# Mutating a nanobody against a PfkB domain protein

The target is a carbohydrate kinase PfkB domain-containing protein from a Euryarchaeota archaeon.

Target sequence: MAQAKRFLRVASTEGLLRFTAVVVATLGPRGSAIYSRDGKIRIPRVPPKRVVDVTGAGDAYRAGFYAGLSRGLDLRRCGILGSSVASFVVEAPGTQTHLPTWAQALSRARKFASF

Starting nanobody, numbered sequentially along its chain: QVQLVESGGGLVQAGGSLRLSCAVSGRTFSPPFAGWFRQAPGKEREFVATILWDKGRTLYADSVKGRFTISRDTAKNMVFLQMNSLKIEDTALYYCAVGSAARVAFVEDESDYHYWGQGTQVTVSS

Predicted complex (target, then binder):
Amino acid sequence: MAQAKRFLRVASTEGLLRFTAVVVATLGPRGSAIYSRDGKIRIPRVPPKRVVDVTGAGDAYRAGFYAGLSRGLDLRRCGILGSSVASFVVEAPGTQTHLPTWAQALSRARKFASF
Amino acid sequence: QVQLVESGGGLVQAGGSLRLSCAVSGRTFSPPFAGWFRQAPGKEREFVATILWDKGRTLYADSVKGRFTISRDTAKNMVFLQMNSLKIEDTALYYCAVGSAARVAFVEDESDYHYWGQGTQVTVSS
């Protein structure tokens, strides 16, 4: 949570009046959507091997999304990475017992886009 | 300098309806999104609904889909929550909140809402 907030640092008050934010809406089992100046991007759900516990799926998505942003990836790839990280986290109870490595997250993500 | 004031809460019987209002004041700007959250006694605050300001797209928590409608009046800087078919589990303190411009916002996450009202109580009785 604290690390994710650094990417969300709010611009000045004038920024609030002039700029379109990038807005991410998670849609549960149907994937996610990203809204930006260029329109809407629908992000497919990266399937887990099985769903055991959805606790922490949102935080996992956010972490994968920010990892993509930090690497300069476009919004669609960031969303696919978010979904990929979430797909691992939901496979076990708790939020910290199934964090994927970067290579693992990419392996599932590559089924949906080039990385 | 942004202030949010909720109103419209109260006591209502199950199956009834209420309309919450939220006035956003202090500036002549449009937030990128606005939403409603609620907190029942002994529980964490949870997402209810959000509306994207410019195009009016809405998102709802599964527990309220089909029963609640979020809307806004861009001219008056107001946000509304029409709550129909109320259930006892809808009893909570309801907060209006708005986000601010950022590179990325996750609209179901309360940490992405930077301005909050003090809340209005909704109590649903059997």

All structures and binding effects described here are computed rather than measured.

## Round 1: Val107→Trp

Binder Val107, in CDR3, rests against target Val23 and hydrogen-bonds to target Val24, backbone to backbone. What does Val107→Trp do?

The calculation strongly disfavors it against the starting design, which remains the reference. No reliable binding pose emerges, perhaps because the bulky indole prevents the backbones from pairing.

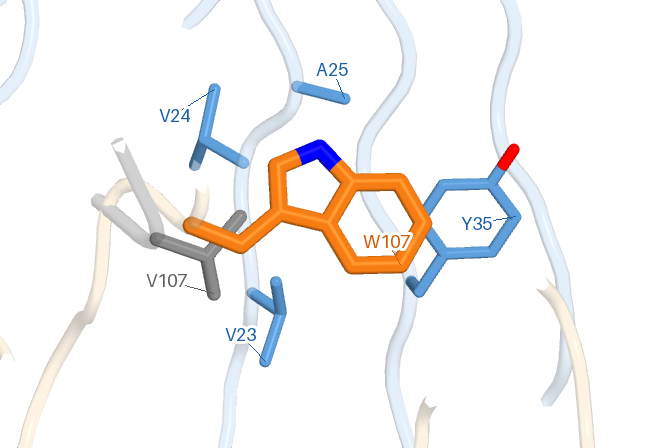
Val107→Trp, with the old side chain gray, the new one orange, and target Val23, Val24, Ala25 and Tyr35 blue. These views use one predicted model apiece and draw its polar contacts as dashes; some don't hold up in repeat predictions, and the text doesn't count them.

## Round 2: Phe33→Trp, Phe106→Tyr, Ser111→Glu

Binder Phe106 nestles among target Val24, Tyr61, Arg62, Phe65 and Tyr66. Binder Ser111 grazes that arginine, and Phe33 has no consistent partner. How do Phe33→Trp, Phe106→Tyr and Ser111→Glu fare together?

They are strongly disfavored, and the nanobody cannot be placed with confidence. Position 106 is the likeliest cause, given its extensive packing.

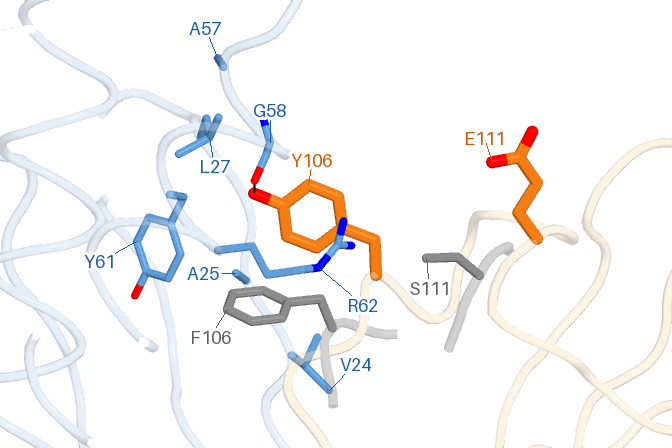
Phe106→Tyr and Ser111→Glu, with target Val24, Tyr61 and Arg62.

## Round 3: Ala101→Glu, Ala105→Lys, Phe106→Asn

Binder Ala101 brushes target Phe19, while binder Ala105 pairs with the backbone of target Val22 and Val24. What if Ala101→Glu and Ala105→Lys accompany Phe106→Asn in the aromatic pocket?

This variant falls far below the reference, with no dependable pose. A small polar amide probably suits the pocket poorly, though either new charge could contribute.

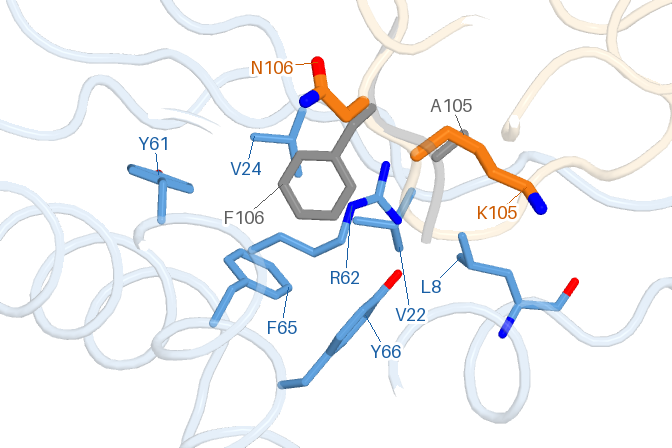
Phe106→Asn and Ala105→Lys laid onto the reference pose, with target Val22, Val24, Tyr61 and Phe65.

## Round 4: Arg27→Lys, Phe106→Ser

Binder Arg27, in CDR1, makes no lasting target contact, whereas Phe106 occupies the pocket. What follows from Arg27→Lys with Phe106→Ser?

The pair is heavily disfavored by the calculation, and its placement is uncertain. Since lysine keeps the charge at a position without contacts, suspicion falls on the lost ring.

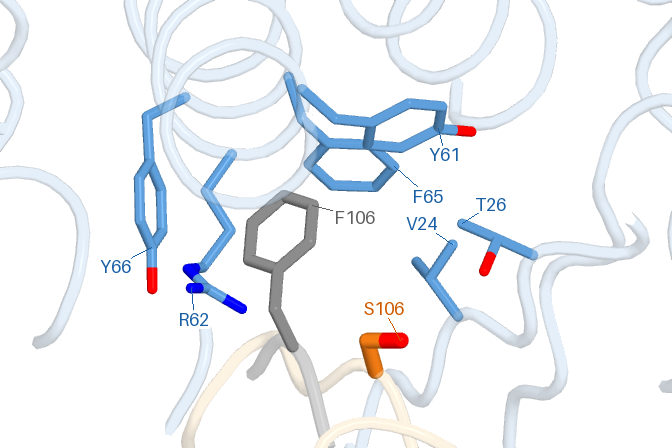
Phe106→Ser, with target Val24, Tyr61, Phe65 and Tyr66.

## Round 5: Phe106→Ala

What happens when Phe106→Ala alone removes the ring that lies against target Tyr61, Phe65 and Tyr66?

Predicted binding drops sharply, and no trustworthy pose remains. A methyl group presumably leaves most of the pocket unfilled.

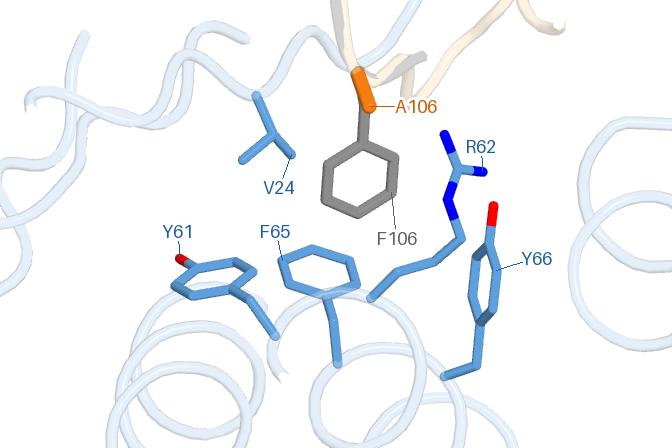
Phe106→Ala laid onto the reference pose, with target Val24, Tyr61, Arg62, Phe65 and Tyr66.

## Round 6: Phe106→Tyr

Phe106→Tyr, now on its own, keeps the ring that meets the target's aromatic residues and adds a hydroxyl. How does it compare?

The calculation strongly disfavors it and finds no convincing pose. The pocket may lack either room or a hydrogen-bond partner for the hydroxyl. This mutation alone could account for round 2.

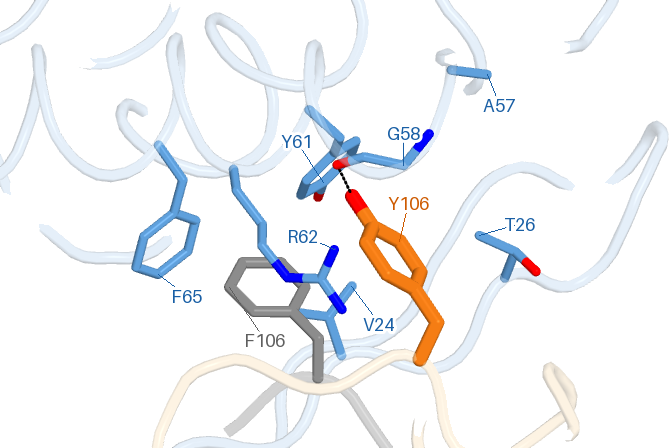
Phe106→Tyr, with target Val24, Gly58, Tyr61, Arg62 and Phe65.

## Round 7: Phe106→Leu, Ser111→Thr

Phe106→Leu offers the pocket an aliphatic side chain, and Ser111→Thr alters a light contact with target Arg62. What is their joint effect?

They are disfavored, though less severely than the earlier variants, and the pose is again unreliable. Leucine may retain some hydrophobic packing without matching phenylalanine's flat shape.

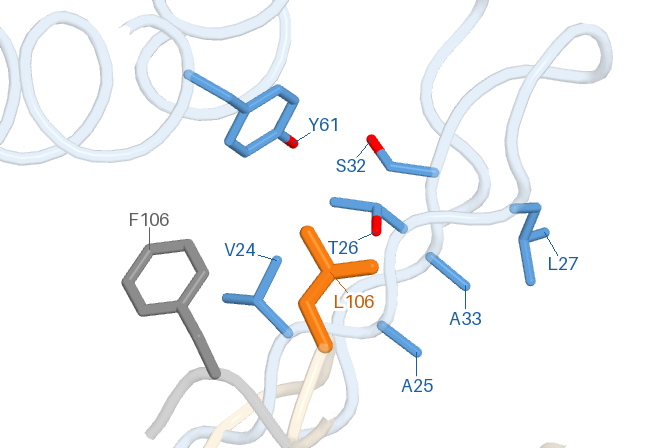
Phe106→Leu laid onto the reference pose, with target Val24, Thr26 and Tyr61.

## Round 8: Arg57→Asp, Leu59→Val

In the binder's CDR2, Arg57 leans on target Tyr35 near target Lys40, and Leu59 touches target Ala25. What comes of Arg57→Asp with Leu59→Val?

The calculation favors the pair, which becomes the reference. In a shifted pose, Asp57 still meets Tyr35, Val59 reaches both Ala25 and Tyr35, and binder Phe33 settles against target Val23. Relief of repulsion from Lys40 and the added packing may both help, but neither mutation is tested alone.

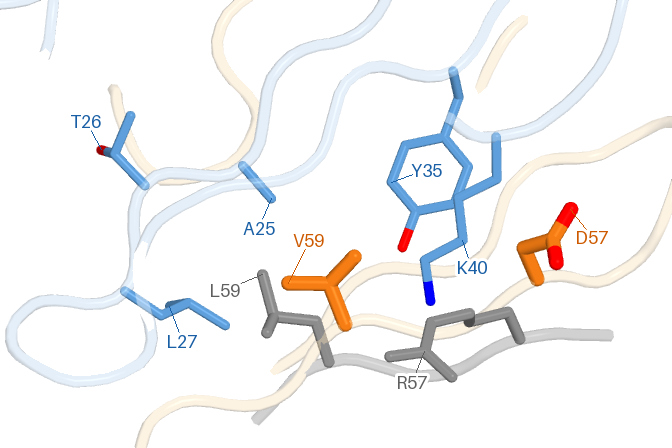
Leu59→Val and Arg57→Asp, with target Ala25, Tyr35 and Lys40.

## Round 9: Val104→Tyr, Phe106→Tyr, His114→Ser

Binder Val104 lies against target Phe65 and Tyr66, beside the pocket holding Phe106, while binder His114 has no regular contact. How do Val104→Tyr, Phe106→Tyr and His114→Ser perform?

The set is strongly disfavored. The nanobody shifts, with Tyr104 meeting target Leu8, Phe65 and Leu69, but Tyr106 retaining only target Arg62. Lost pocket packing is the probable cause, consistent with round 6.

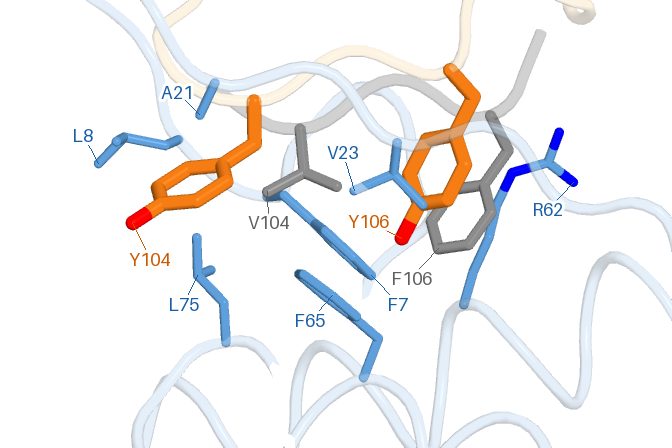
Val104→Tyr and Phe106→Tyr, with target Leu8, Arg62 and Phe65.

## Round 10: Pro31→Ala, Pro32→Leu, Phe33→Tyr

In the binder's CDR1, Pro31 and Pro32 lack stable contacts, and Phe33 touches target Val23. Where do Pro31→Ala, Pro32→Leu and Phe33→Tyr lead?

The calculation disfavors them. The pose moves, Leu32 reaches target Ala21, and Tyr33 stays on Val23. These contacts do not explain the decline, although removing both prolines might loosen the loop.

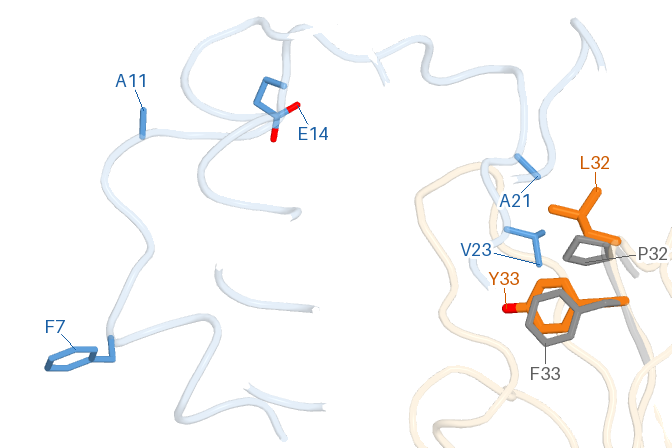
Pro32→Leu and Phe33→Tyr, with target Ala21 and Val23.

## Round 11: Asp57→Ile, Asp109→Trp, Asp112→Trp

Binder Asp57 touches target Tyr35, while binder Asp109 and Asp112 form salt bridges with target Arg62. What do Asp57→Ile, Asp109→Trp and Asp112→Trp bring?

The variant is heavily disfavored and has no well-defined pose. Losing both salt bridges while crowding CDR3 with large rings is a plausible reason, though position 57 may share the blame.

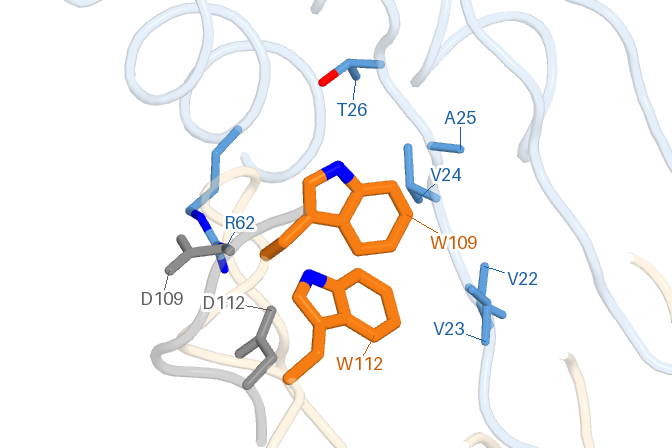
Asp112→Trp and Asp109→Trp laid onto the reference pose, with target Val24, Thr26 and Arg62.

## Round 12: Asp109→Asn

Binder Asp109 pairs with target Arg62 but also sits near target Asp59. What is the effect of neutralizing it with Asp109→Asn?

This mutation is favored by the calculation and joins the reference. Asn109 rests against Arg62 without the salt bridge, and binder Val107 loses its packing with target Val23. Removing repulsion from Asp59, with little change in size, seems to outweigh those losses.

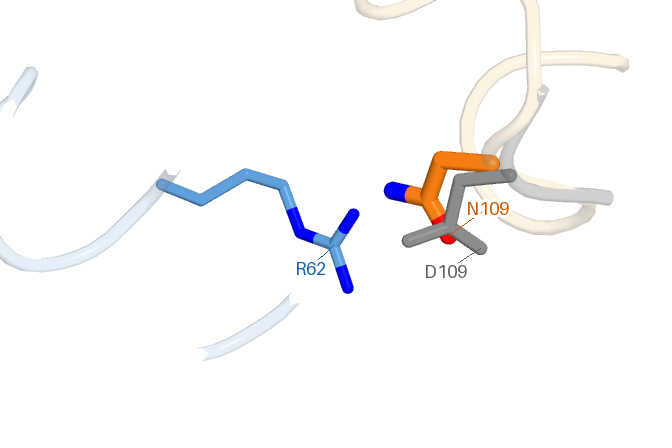
Asp109→Asn, with target Arg62.

## Round 13: Ser30→Ile, Phe33→Leu, Lys55→Ala

Binder Ser30 now skims target Arg18, Phe33 grazes target Thr20 and Val23, and Lys55 brushes target Ser36, Arg37 and Gly39. How do Ser30→Ile, Phe33→Leu and Lys55→Ala compare?

The calculation disfavors the combination. Leu33 presses against Val23, but Ile30 and Ala55 hold no contacts. Binder Asp57 and Glu108 gain salt bridges to target Lys40 and Arg62, respectively, while Glu108 loses its hydrogen bond to the backbone of target Thr26. The losses may outweigh the new charge pairs.

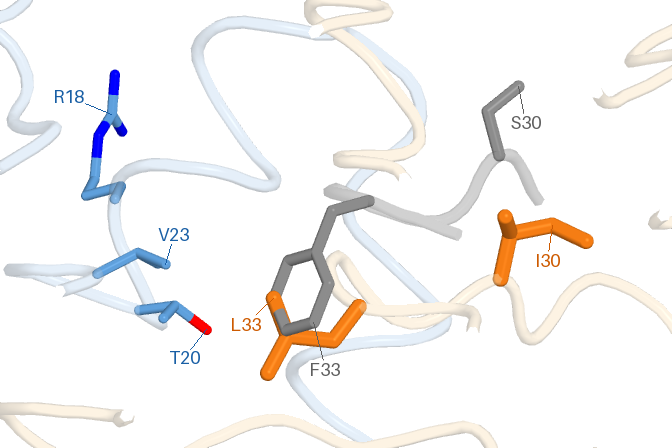
Phe33→Leu and Ser30→Ile, with target Arg18, Thr20 and Val23.

## Round 14: Pro32→Ile, Ala101→Pro, Ala105→Gly

Binder Pro32 rests on target Thr20, which binder Ala101 just reaches, and Ala105 pairs with the backbone of target Val22 and Val24. What results from Pro32→Ile, Ala101→Pro and Ala105→Gly?

The set is favored and becomes the reference. Ile32 lies against target Ala21, Pro101 grazes it, and Gly105 keeps the backbone bonds. New hydrophobic packing or a better-shaped CDR3 could be responsible, but the contributions cannot be separated.

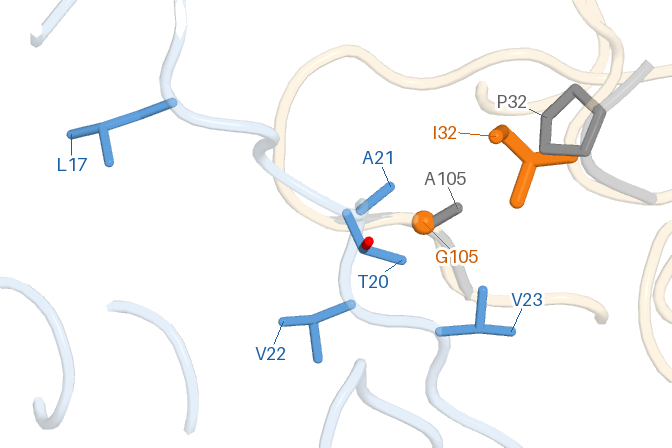
Ala105→Gly and Pro32→Ile, with target Thr20, Ala21 and Val22.

## Round 15: Gly105→Leu

Binder Gly105 holds target Val22 and Val24 through backbone hydrogen bonds. What does adding a side chain with Gly105→Leu do?

It is neither clearly favored nor disfavored, so the reference keeps glycine. The backbone bonds persist, and binder Ser30, Pro31 and Ile32 gain contacts with target Arg18 without evident benefit. Position 105 appears to work mainly through its backbone.

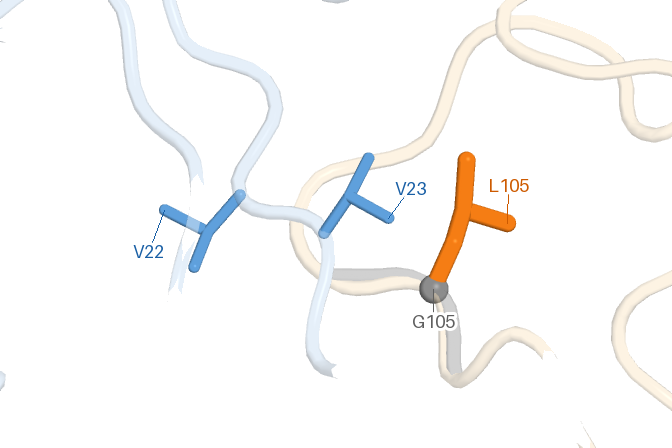
Gly105→Leu, with target Val22 and Val23.

## What this target wants from a binder

The best design comes from round 14 and is strongly favored over the start. It carries Pro32→Ile, Arg57→Asp, Leu59→Val, Ala101→Pro, Ala105→Gly and Asp109→Asn.

Final sequence: QVQLVESGGGLVQAGGSLRLSCAVSGRTFSPIFAGWFRQAPGKEREFVATILWDKGDTVYADSVKGRFTISRDTAKNMVFLQMNSLKIEDTALYYCAVGSPARVGFVENESDYHYWGQGTQVTVSS

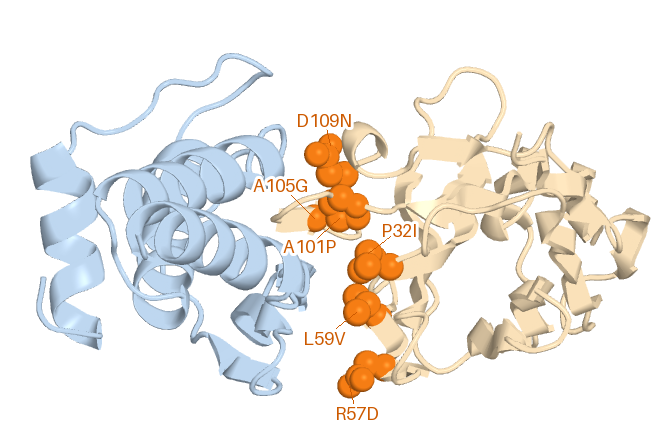
The final complex, with the target pale blue, the binder pale orange and side chains that differ from the start as orange spheres.

The predictions favor a CDR3 whose backbone, at positions 103, 105 and 107, pairs with the target strand at Val22 and Val24. Binder Phe106 anchors it among target Tyr61, Phe65 and Tyr66, with binder Val104 alongside. Position 105 accommodates glycine, alanine or leucine, while 107 prefers valine to tryptophan.

Around this core, the calculation favors neutral asparagine at binder 109, near target Asp59 and Arg62. Combined mutations also support aspartate at binder 57, valine at 59, isoleucine at 32 and proline at 101, with phenylalanine retained at 33. The predictions argue against replacing Phe106, even with tyrosine, against crowding the paired backbones or target Arg62 with tryptophan, and against placing like charges beside target Lys40 or Asp59.